The surface that the binder covers on the DUF503 domain-containing protein from Epsilonproteobacteria is mostly helical, with a loop at its edge. It mixes lysines, an arginine and glutamates with threonine, leucine and proline side chains. The binder is an antibody Fv, numbered sequentially along each chain. Every structure and binding effect here comes from computation, with nothing measured.

Target sequence: MTLTYANLRIDLPFVSSKKGRRAIINSIKERLSKLNCSLLDISGEYPKEAEIAISFLSPNEQSAISKIEKIETLLETKFPEIEAVLTYDFI

Starting Fv: VH: QVQLVQSGAEVKKPGSSVKVSCKASGYTFTKYQIHWVRQAPGQGLEWMGEIIVKLDLIDYNQRFKGRVTITADESTSTAYMELSSLRSEDTAVYYCARSSPETARAFDIWGQGTLVTVSS VL: DIVMTQTPLSLSVTPGQPASISCRSSQSLVISNGKIFLHWYLQKPGQSPQLLIYEGSKRFSGVPDRFSGSGSGTDFTLKISRVEAEDVGVYYCMQSVGFIFTFGQGTKLEIK

This is the structural model for those sequences.
């Protein structure tokens, strides 16, 4: 059993307000939630950056890596205009 | 040869369901998205939904809320679209099409279409 | 939903003459890095649609160079430099920038 904690840091240079950022974050969270993840918006005050905490359980590390790859595929396919860095640890 | 081959035409009664298949060949099924598009007689194209095959992740056009189910079977490289509670206005040709992020999700390959006729 | 409006809805052209079809969207189809999420399809009589132009201006494989696409933002144009008999059918624009994909109403091209 592997517990994964991931951090998704997102650059949103086209966003001008926290309201606009929240709409984008909510859309990302809605899509990611379909991958059976727990999600928390932990973004700070600067509206052109977003940060989402992600956690999930997996049977093993191989399954965890596979889900990380699915998260990356989702972002590439559904959110092509965002620039994101995904970091993660297994616990 | 890259192709999408759909199941044959169907005649259905109002209130029933139809399930259309779309078999992919000539490419790696899990690397592309599959979309469903319908066209009523003499009318334009209407997008129904998408499946990201690798993720088993489905998005639906809200106009079909609750009536459309899109699935895929990786082992047979086949996508399915099921439309329930059929009405006469669901009479249309139903197409499957594939896309990839590489071409901004343009539909580069289309199935031949499946005519579904709903009549009492 | 992003509304896609095509003009004209019907076009009758003498063979060898140019044709131009406009597509206007209710929102920008260009993302911040310049990538364009607007595509053109041709549906010949009795056939499935086929991809002509993707990403606003890129010709799909096998499409004759008399077809060209241009535009950005919300306004896009498909041009046929010299119409041939095989170009008859209905032309559709489609946007793929949203989560819900939408098509224009179609432009029927006929030969005079």
């Amino acid at each position: 059993m592997t517990l994964t904690y991931a951090n998704l840091r997102i650059d949103l240079p086209f966003v001008s307000s926290k309201k606009g950022r929240r709409a984008i974050i909510n859309s990302i969270k809605e899509r990611l939630s379909k991958l059976n993840c727990s999600l928390l918006d932990i973004s700070g005050e600067y509206p052109k950056e977003a940060e989402i905490a992600i956690s999930f359980l997996s049977p093993n590390e191989q399954s965890a890596i596979s889900k990380i790859e699915k998260i990356e595929t989702l972002l590439e396919t559904k959110f092509p205009e965002i620039e994101a860095v995904l970091t993660y640890d297994f616990i | 040869q890259v192709q999408l081959v759909q199941s044959g035409a169907e005649v259905k009664k109002p209130g029933s369901s139809v399930k259309v298949s779309c078999k992919a060949s000539g490419y790696t099924f899990t690397k592309y998205q599959i979309h469903w598009v319908r066209q009523a007689p003499g009318q334009g194209l209407e997008w129904m939904g998408e499946i990201i095959v690798k993720l088993d992740l489905i998005d639906y056009n809200q106009r079909f809320k609750g009536r459309v189910t899109i699935t895929a079977d990786e082992s047979t490289s086949t996508a399915y679209m099921e439309l329930s509670s059929l009405r006469s206005e669901d009479t249309a040709v139903y197409y499957c099409a594939r896309s990839s992020p590489e071409t901004a999700r343009a539909f580069d390959i289309w199935g031949q279409g499946t005519l579904v006729t709903v009549s009492s | 939903d992003i509304v896609m409006t095509q003009t004209p809805l019907s076009l009758s052209v003498t063979p060898g003459q140019p044709a131009s079809i406009s597509c206007r969207s209710s929102q920008s189809l260009v993302i911040s890095n310049g990538k364009i999420f607007l595509h053109w399809y041709l549906q010949k009589p009795g056939q499935s649609p086929q991809l002509l132009i993707y990403e606003g201006s890129k010709r799909f494989s096998g499409v004759p160079d008399r077809f060209s696409g241009s535009g950005s933002g919300t306004d896009f144009t498909l041009k046929i430099s010299r119409v041939e008999a095989e170009d008859v059918g209905v032309y559709y624009c489609m946007q793929s920038v949203g989560f819900i994909f939408t098509f224009g109403q179609g432009t029927k091209l006929e030969i005079k």

In the starting model, the heavy-chain loops lie over the target's helical residues K70, T73, L74, T77 and K78 and reach across to its R31 and K34. The light-chain loops gather mainly around target P80 and E81. This Fv is the current lead at the outset, and each candidate is built on the current lead and compared with it.

The first candidate is heavy-chain L55Y, in CDR-H2, where the leucine rests against target K70, T73 and L74. It is inferior by the score. The tyrosine variant has no reliable pose, so its contacts are unknown, though a long, rigid ring may fit this stretch of helix less well than leucine.

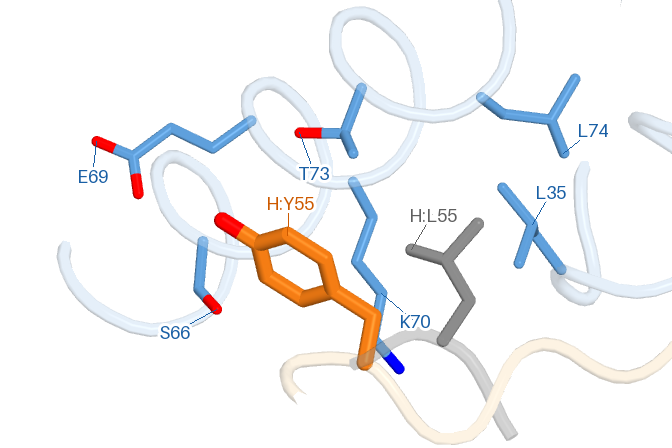
Heavy-chain L55Y near target K70, T73 and L74, with the old side chain in gray, the new one in orange and target residues in blue. In every panel, a dashed line is a polar contact in that particular model; a bond that most other predictions lack is treated as absent in the text.

Light-chain F37Q replaces a CDR-L1 phenylalanine that lies against target P80. The calculation disfavors it and cannot place the Fv with confidence. Aromatic faces pair well with proline rings, and a flexible, polar glutamine probably makes a poor substitute.

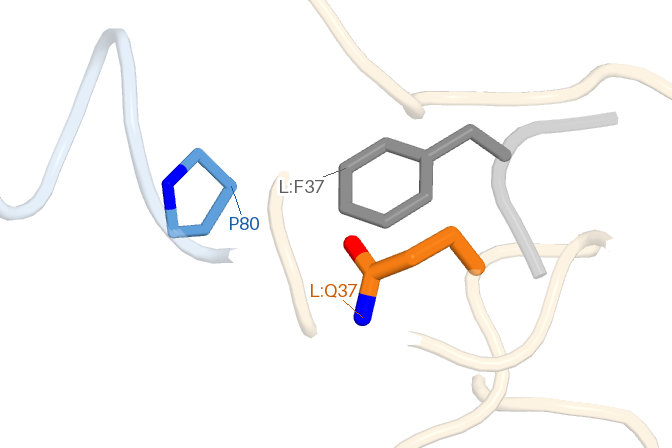
Light-chain F37Q beside target P80.

In the same loop, light-chain I31R puts a positive charge where isoleucine contacts target P80 and E81. This candidate is disfavored, and no dependable binding geometry emerges. Arginine could in principle pair with the glutamate, but any such gain seems not to repay the loss of a compact, nonpolar side chain.

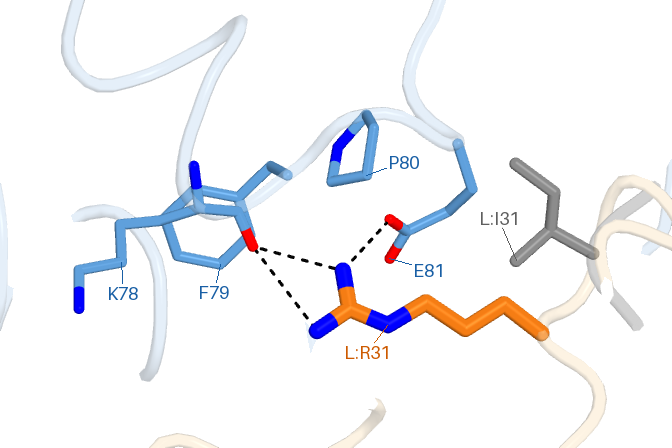
Light-chain I31R with target K78, F79, P80 and E81.

Light-chain F101Y adds a hydroxyl to a CDR-L3 phenylalanine that has no consistent contact with the target. By the score, the result is inferior to the current lead. Its pose is uncertain, and target contacts do not explain the loss.

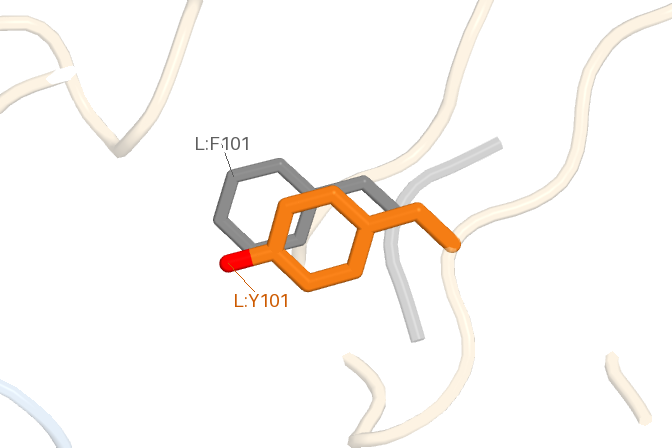
Light-chain F101Y, with no target residue close enough to draw.

Heavy-chain D59Y changes a CDR-H2 aspartate that forms salt bridges with target R31, K34 and K78. The calculation strongly disfavors it. There is no trustworthy complex to inspect, but tyrosine cannot balance this cluster of positive charges, and the missing carboxylate is the likely cause.

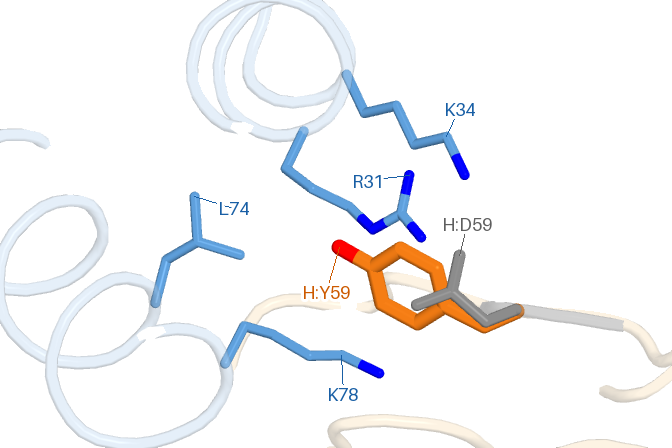
Heavy-chain D59Y laid onto the earlier design's pose, with target R31, K34, L74 and K78.

Light-chain N33Y enlarges a CDR-L1 asparagine that only grazes target P80. The candidate is inferior by the score, so the starting Fv remains the current lead. With no settled pose for the tyrosine variant, the reason stays open.

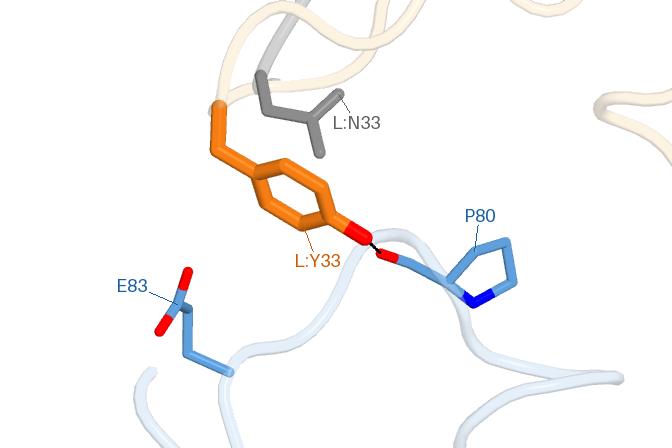
Light-chain N33Y near target P80 and E83.

Heavy-chain K54L exchanges a CDR-H2 lysine that makes only glancing contact with target K70 and T73. The calculation favors it, and it becomes the current lead. The leucine settles against target E69, K70 and T73. It plausibly helps by covering the nonpolar parts of these side chains while removing a positive charge next to target K70. Elsewhere, heavy-chain L57 loses its packing against target K34, and light-chain F99 draws back from target R31 and F79.

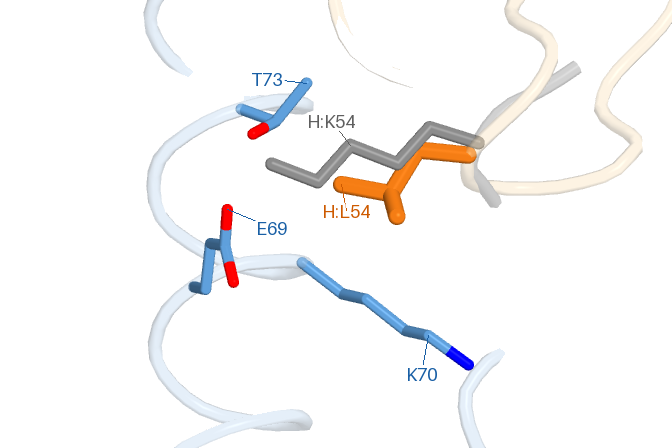
Heavy-chain K54L with target E69, K70 and T73.

With heavy-chain K54L carried forward, the next candidate adds heavy-chain D59S. In the current lead, this aspartate pairs with target R31 and K78. Serine is far inferior by the score and yields no reliable pose. A small neutral residue and a large one are now both costly here, which points to the lost charge more than to crowding.

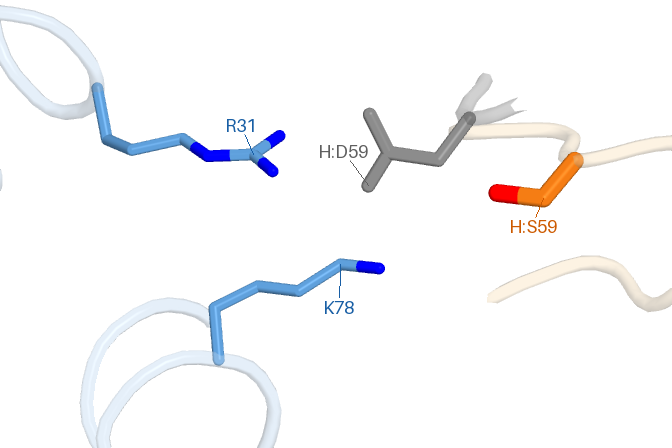
Heavy-chain D59S facing target R31 and K78.

Heavy-chain R105L alters a CDR-H3 arginine that packs against target T77 and hydrogen-bonds to its backbone, while sitting near the like charge of target K78. The substitution is disfavored by the calculation. Leucine keeps the packing on target T77 but has no side-chain donor for the hydrogen bond, and light-chain S32 shifts from target F14 to P13. The bond may be worth more than relief from the charge repulsion.

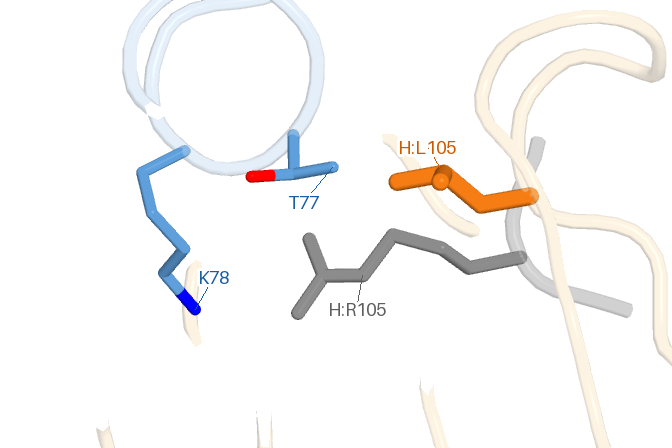
Heavy-chain R105L beside target T77 and K78.

Heavy-chain L57W places a large ring in CDR-H2, where leucine lightly brushes target R31, L74 and K78. The score is essentially unchanged, and the current lead stays. Tryptophan packs against target R31, K34 and L74, but the salt bridge between heavy-chain D59 and target R31 disappears. The added packing and the lost ion pair may roughly cancel.

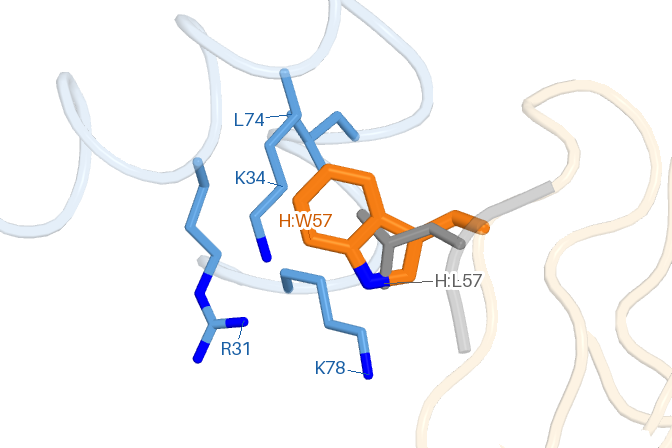
Heavy-chain L57W among target R31, K34, L74 and K78.

Light-chain I31Q gives a neutral amide to the position where isoleucine meets target P80 and E81. It is inferior to the current lead by the score. Glutamine still packs against target E81 but no longer against P80. Together with the arginine result, this suggests that a longer, polar side chain suits the loop less well than a branched hydrocarbon.

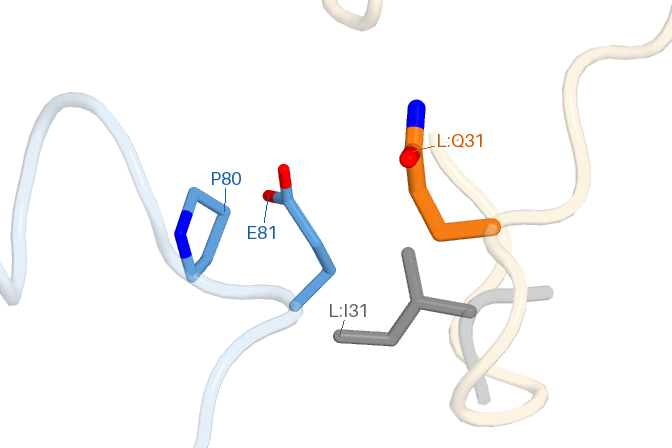
Light-chain I31Q with target P80 and E81.

Heavy-chain E50Y replaces the CDR-H2 glutamate that forms a salt bridge with target K78. This candidate is heavily disfavored, and the calculation finds no convincing placement for it. Tyrosine removes a charge and adds bulk at once, so either change could be responsible.

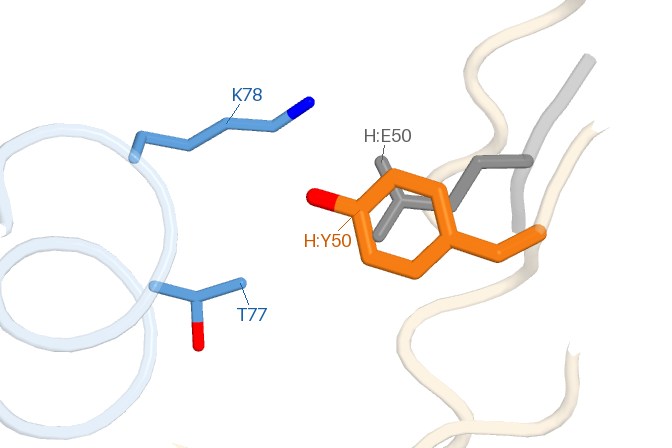
Heavy-chain E50Y near target T77 and K78.

Heavy-chain R105Y puts an aromatic ring in place of the arginine that lies along target T77 and bonds to its backbone. The score marks it as far inferior. No pose is firm enough to show new contacts. A rigid ring may be unable to follow arginine's path to the backbone, and may also be harder to accommodate than leucine.

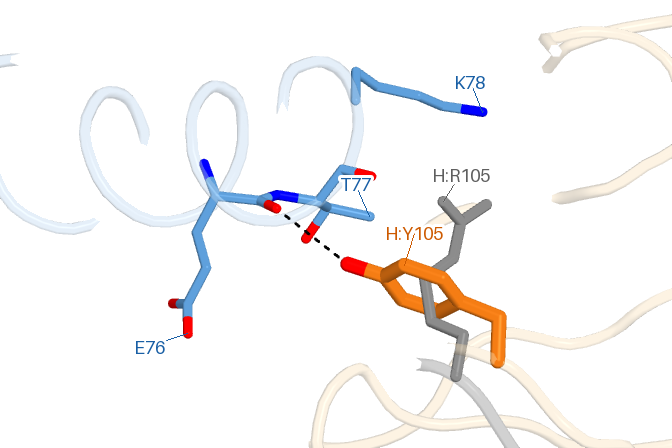
Heavy-chain R105Y with target E76, T77 and K78.

Heavy-chain R105Q swaps the same arginine, with its hydrogen bond and packing at target T77, for a shorter polar residue. The calculation disfavors it, though less severely than tyrosine. Glutamine hardly reaches target T77, and light-chain S32 loses its contact with target F14. All three replacements are consistent with a need for both reach and a hydrogen-bond donor on a flexible side chain.

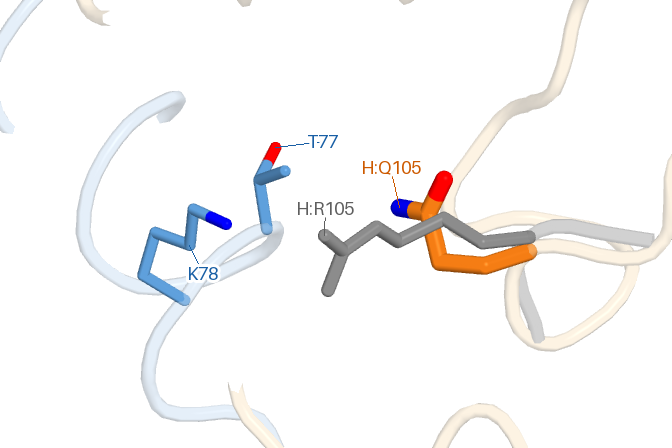
Heavy-chain R105Q next to target T77 and K78.

Light-chain V97L lengthens a CDR-L3 valine that makes no lasting contact with the target. The candidate is superior by the score and becomes the current lead, carrying heavy-chain K54L + light-chain V97L. The leucine just brushes target P80, while light-chain I31 stops packing on that proline and light-chain S32 leaves target F14. These contacts do not readily explain the gain. Better packing among the light-chain loops is one possibility.

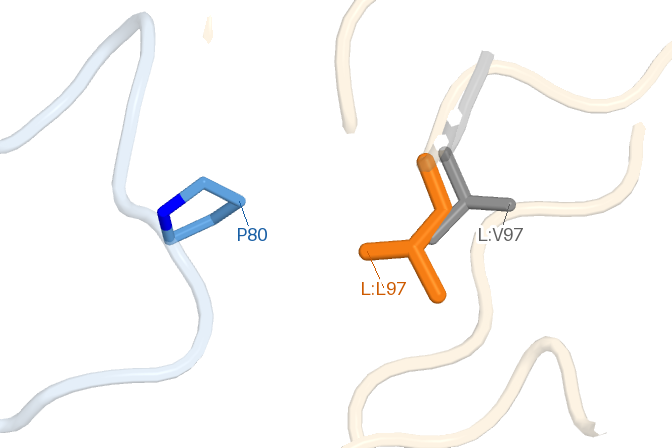
Light-chain V97L near target P80.

On this background, heavy-chain E50Q turns the glutamate paired with target K78 into an amide of nearly the same shape. It is disfavored by a wide margin. Glutamine holds no stable target contact, heavy-chain D59 loses its salt bridge to target R31, and heavy-chain P101 and R105 stop packing on target T77. New contacts from heavy-chain L54, L55 and L57 to target E69, T73 and K78, respectively, do not compensate. Since both glutamine and tyrosine carry a large penalty, the negative charge is probably what matters.

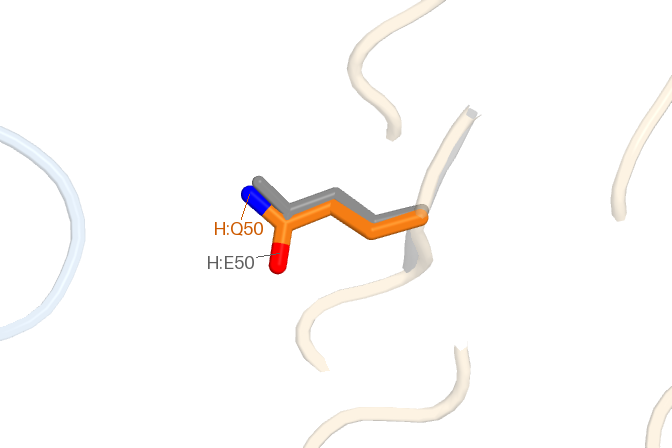
Heavy-chain E50Q, with the old binder laid onto the new pose and no target residue close enough to draw.

Light-chain I31Y introduces a ring where isoleucine now packs only against target E81. By the score, it is far inferior to the current lead. Tyrosine contacts the same glutamate, so the contacts alone do not account for the drop. With arginine and glutamine also disfavored, the position appears to prefer a compact aliphatic residue.

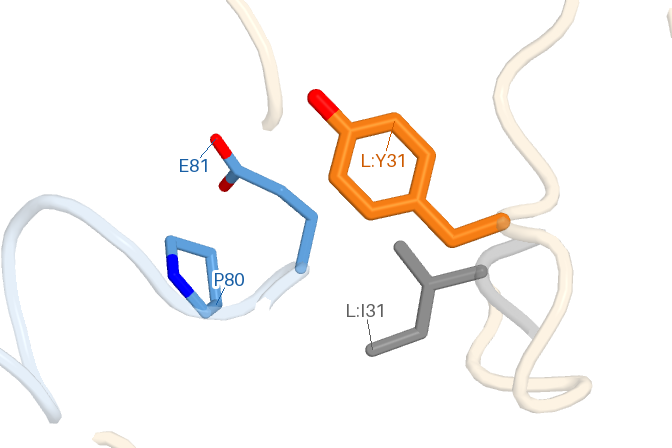
Light-chain I31Y beside target P80 and E81.

Light-chain F99H puts a smaller, more polar ring in CDR-L3, where phenylalanine now only skims target R31. The calculation finds the two about level, and the substitution is not kept. Histidine has no persistent target contact, while heavy-chain L54 packs on target E69 in this model. The phenylalanine probably contributes little to the interface of the current lead.

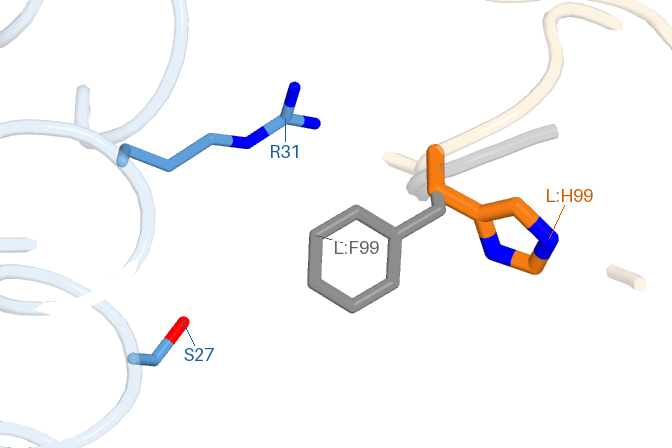
Light-chain F99H with target S27 and R31.

The best design overall is heavy-chain K54L + light-chain V97L. It is far superior to the starting Fv by the score, and its interface is predicted with moderate confidence.

Final Fv: VH: QVQLVQSGAEVKKPGSSVKVSCKASGYTFTKYQIHWVRQAPGQGLEWMGEIIVLLDLIDYNQRFKGRVTITADESTSTAYMELSSLRSEDTAVYYCARSSPETARAFDIWGQGTLVTVSS VL: DIVMTQTPLSLSVTPGQPASISCRSSQSLVISNGKIFLHWYLQKPGQSPQLLIYEGSKRFSGVPDRFSGSGSGTDFTLKISRVEAEDVGVYYCMQSLGFIFTFGQGTKLEIK

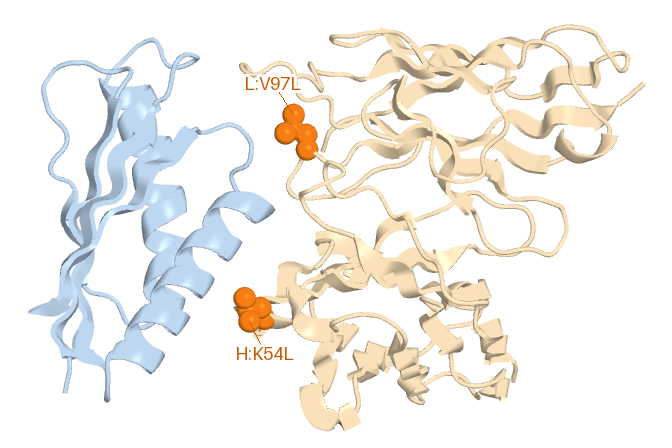
The whole final complex, with the target in pale blue, the binder in pale orange and the side chains that differ from the start as orange spheres.

Against this target, the predictions most clearly favor acidic side chains facing its basic patch. Heavy-chain E50 pairs with target K78, and heavy-chain D59 pairs with target R31 and K78. Every neutral replacement tried at these two positions is strongly disfavored, whether it is small, bulky or similar in shape.

Along the target's helix, the predictions favor aliphatic cover. Heavy-chain L54 lies on target K70 and T73 and is preferred to lysine, while heavy-chain L55 lies on target K70 and L74 and is preferred to tyrosine. Heavy-chain Q33, I52 and P101 surround target T77, though no substitution tests them. At heavy-chain 105, arginine is favored despite the nearby target K78. Its backbone hydrogen bond is not evident in the final model, so that explanation remains tentative.

At the target's P80 and E81 loop, the preferred set is an aromatic ring at light-chain 37, a compact isoleucine at light-chain 31 and leucine over valine at light-chain 97. Heavy-chain 57 and light-chain 99 each tolerate the one alternative tried, without gain. The changes to avoid are neutralizing the two acids, putting polar side chains in place of the nonpolar ones on this loop, and adding aromatic bulk for its own sake: tyrosine is disfavored at every position where it is introduced.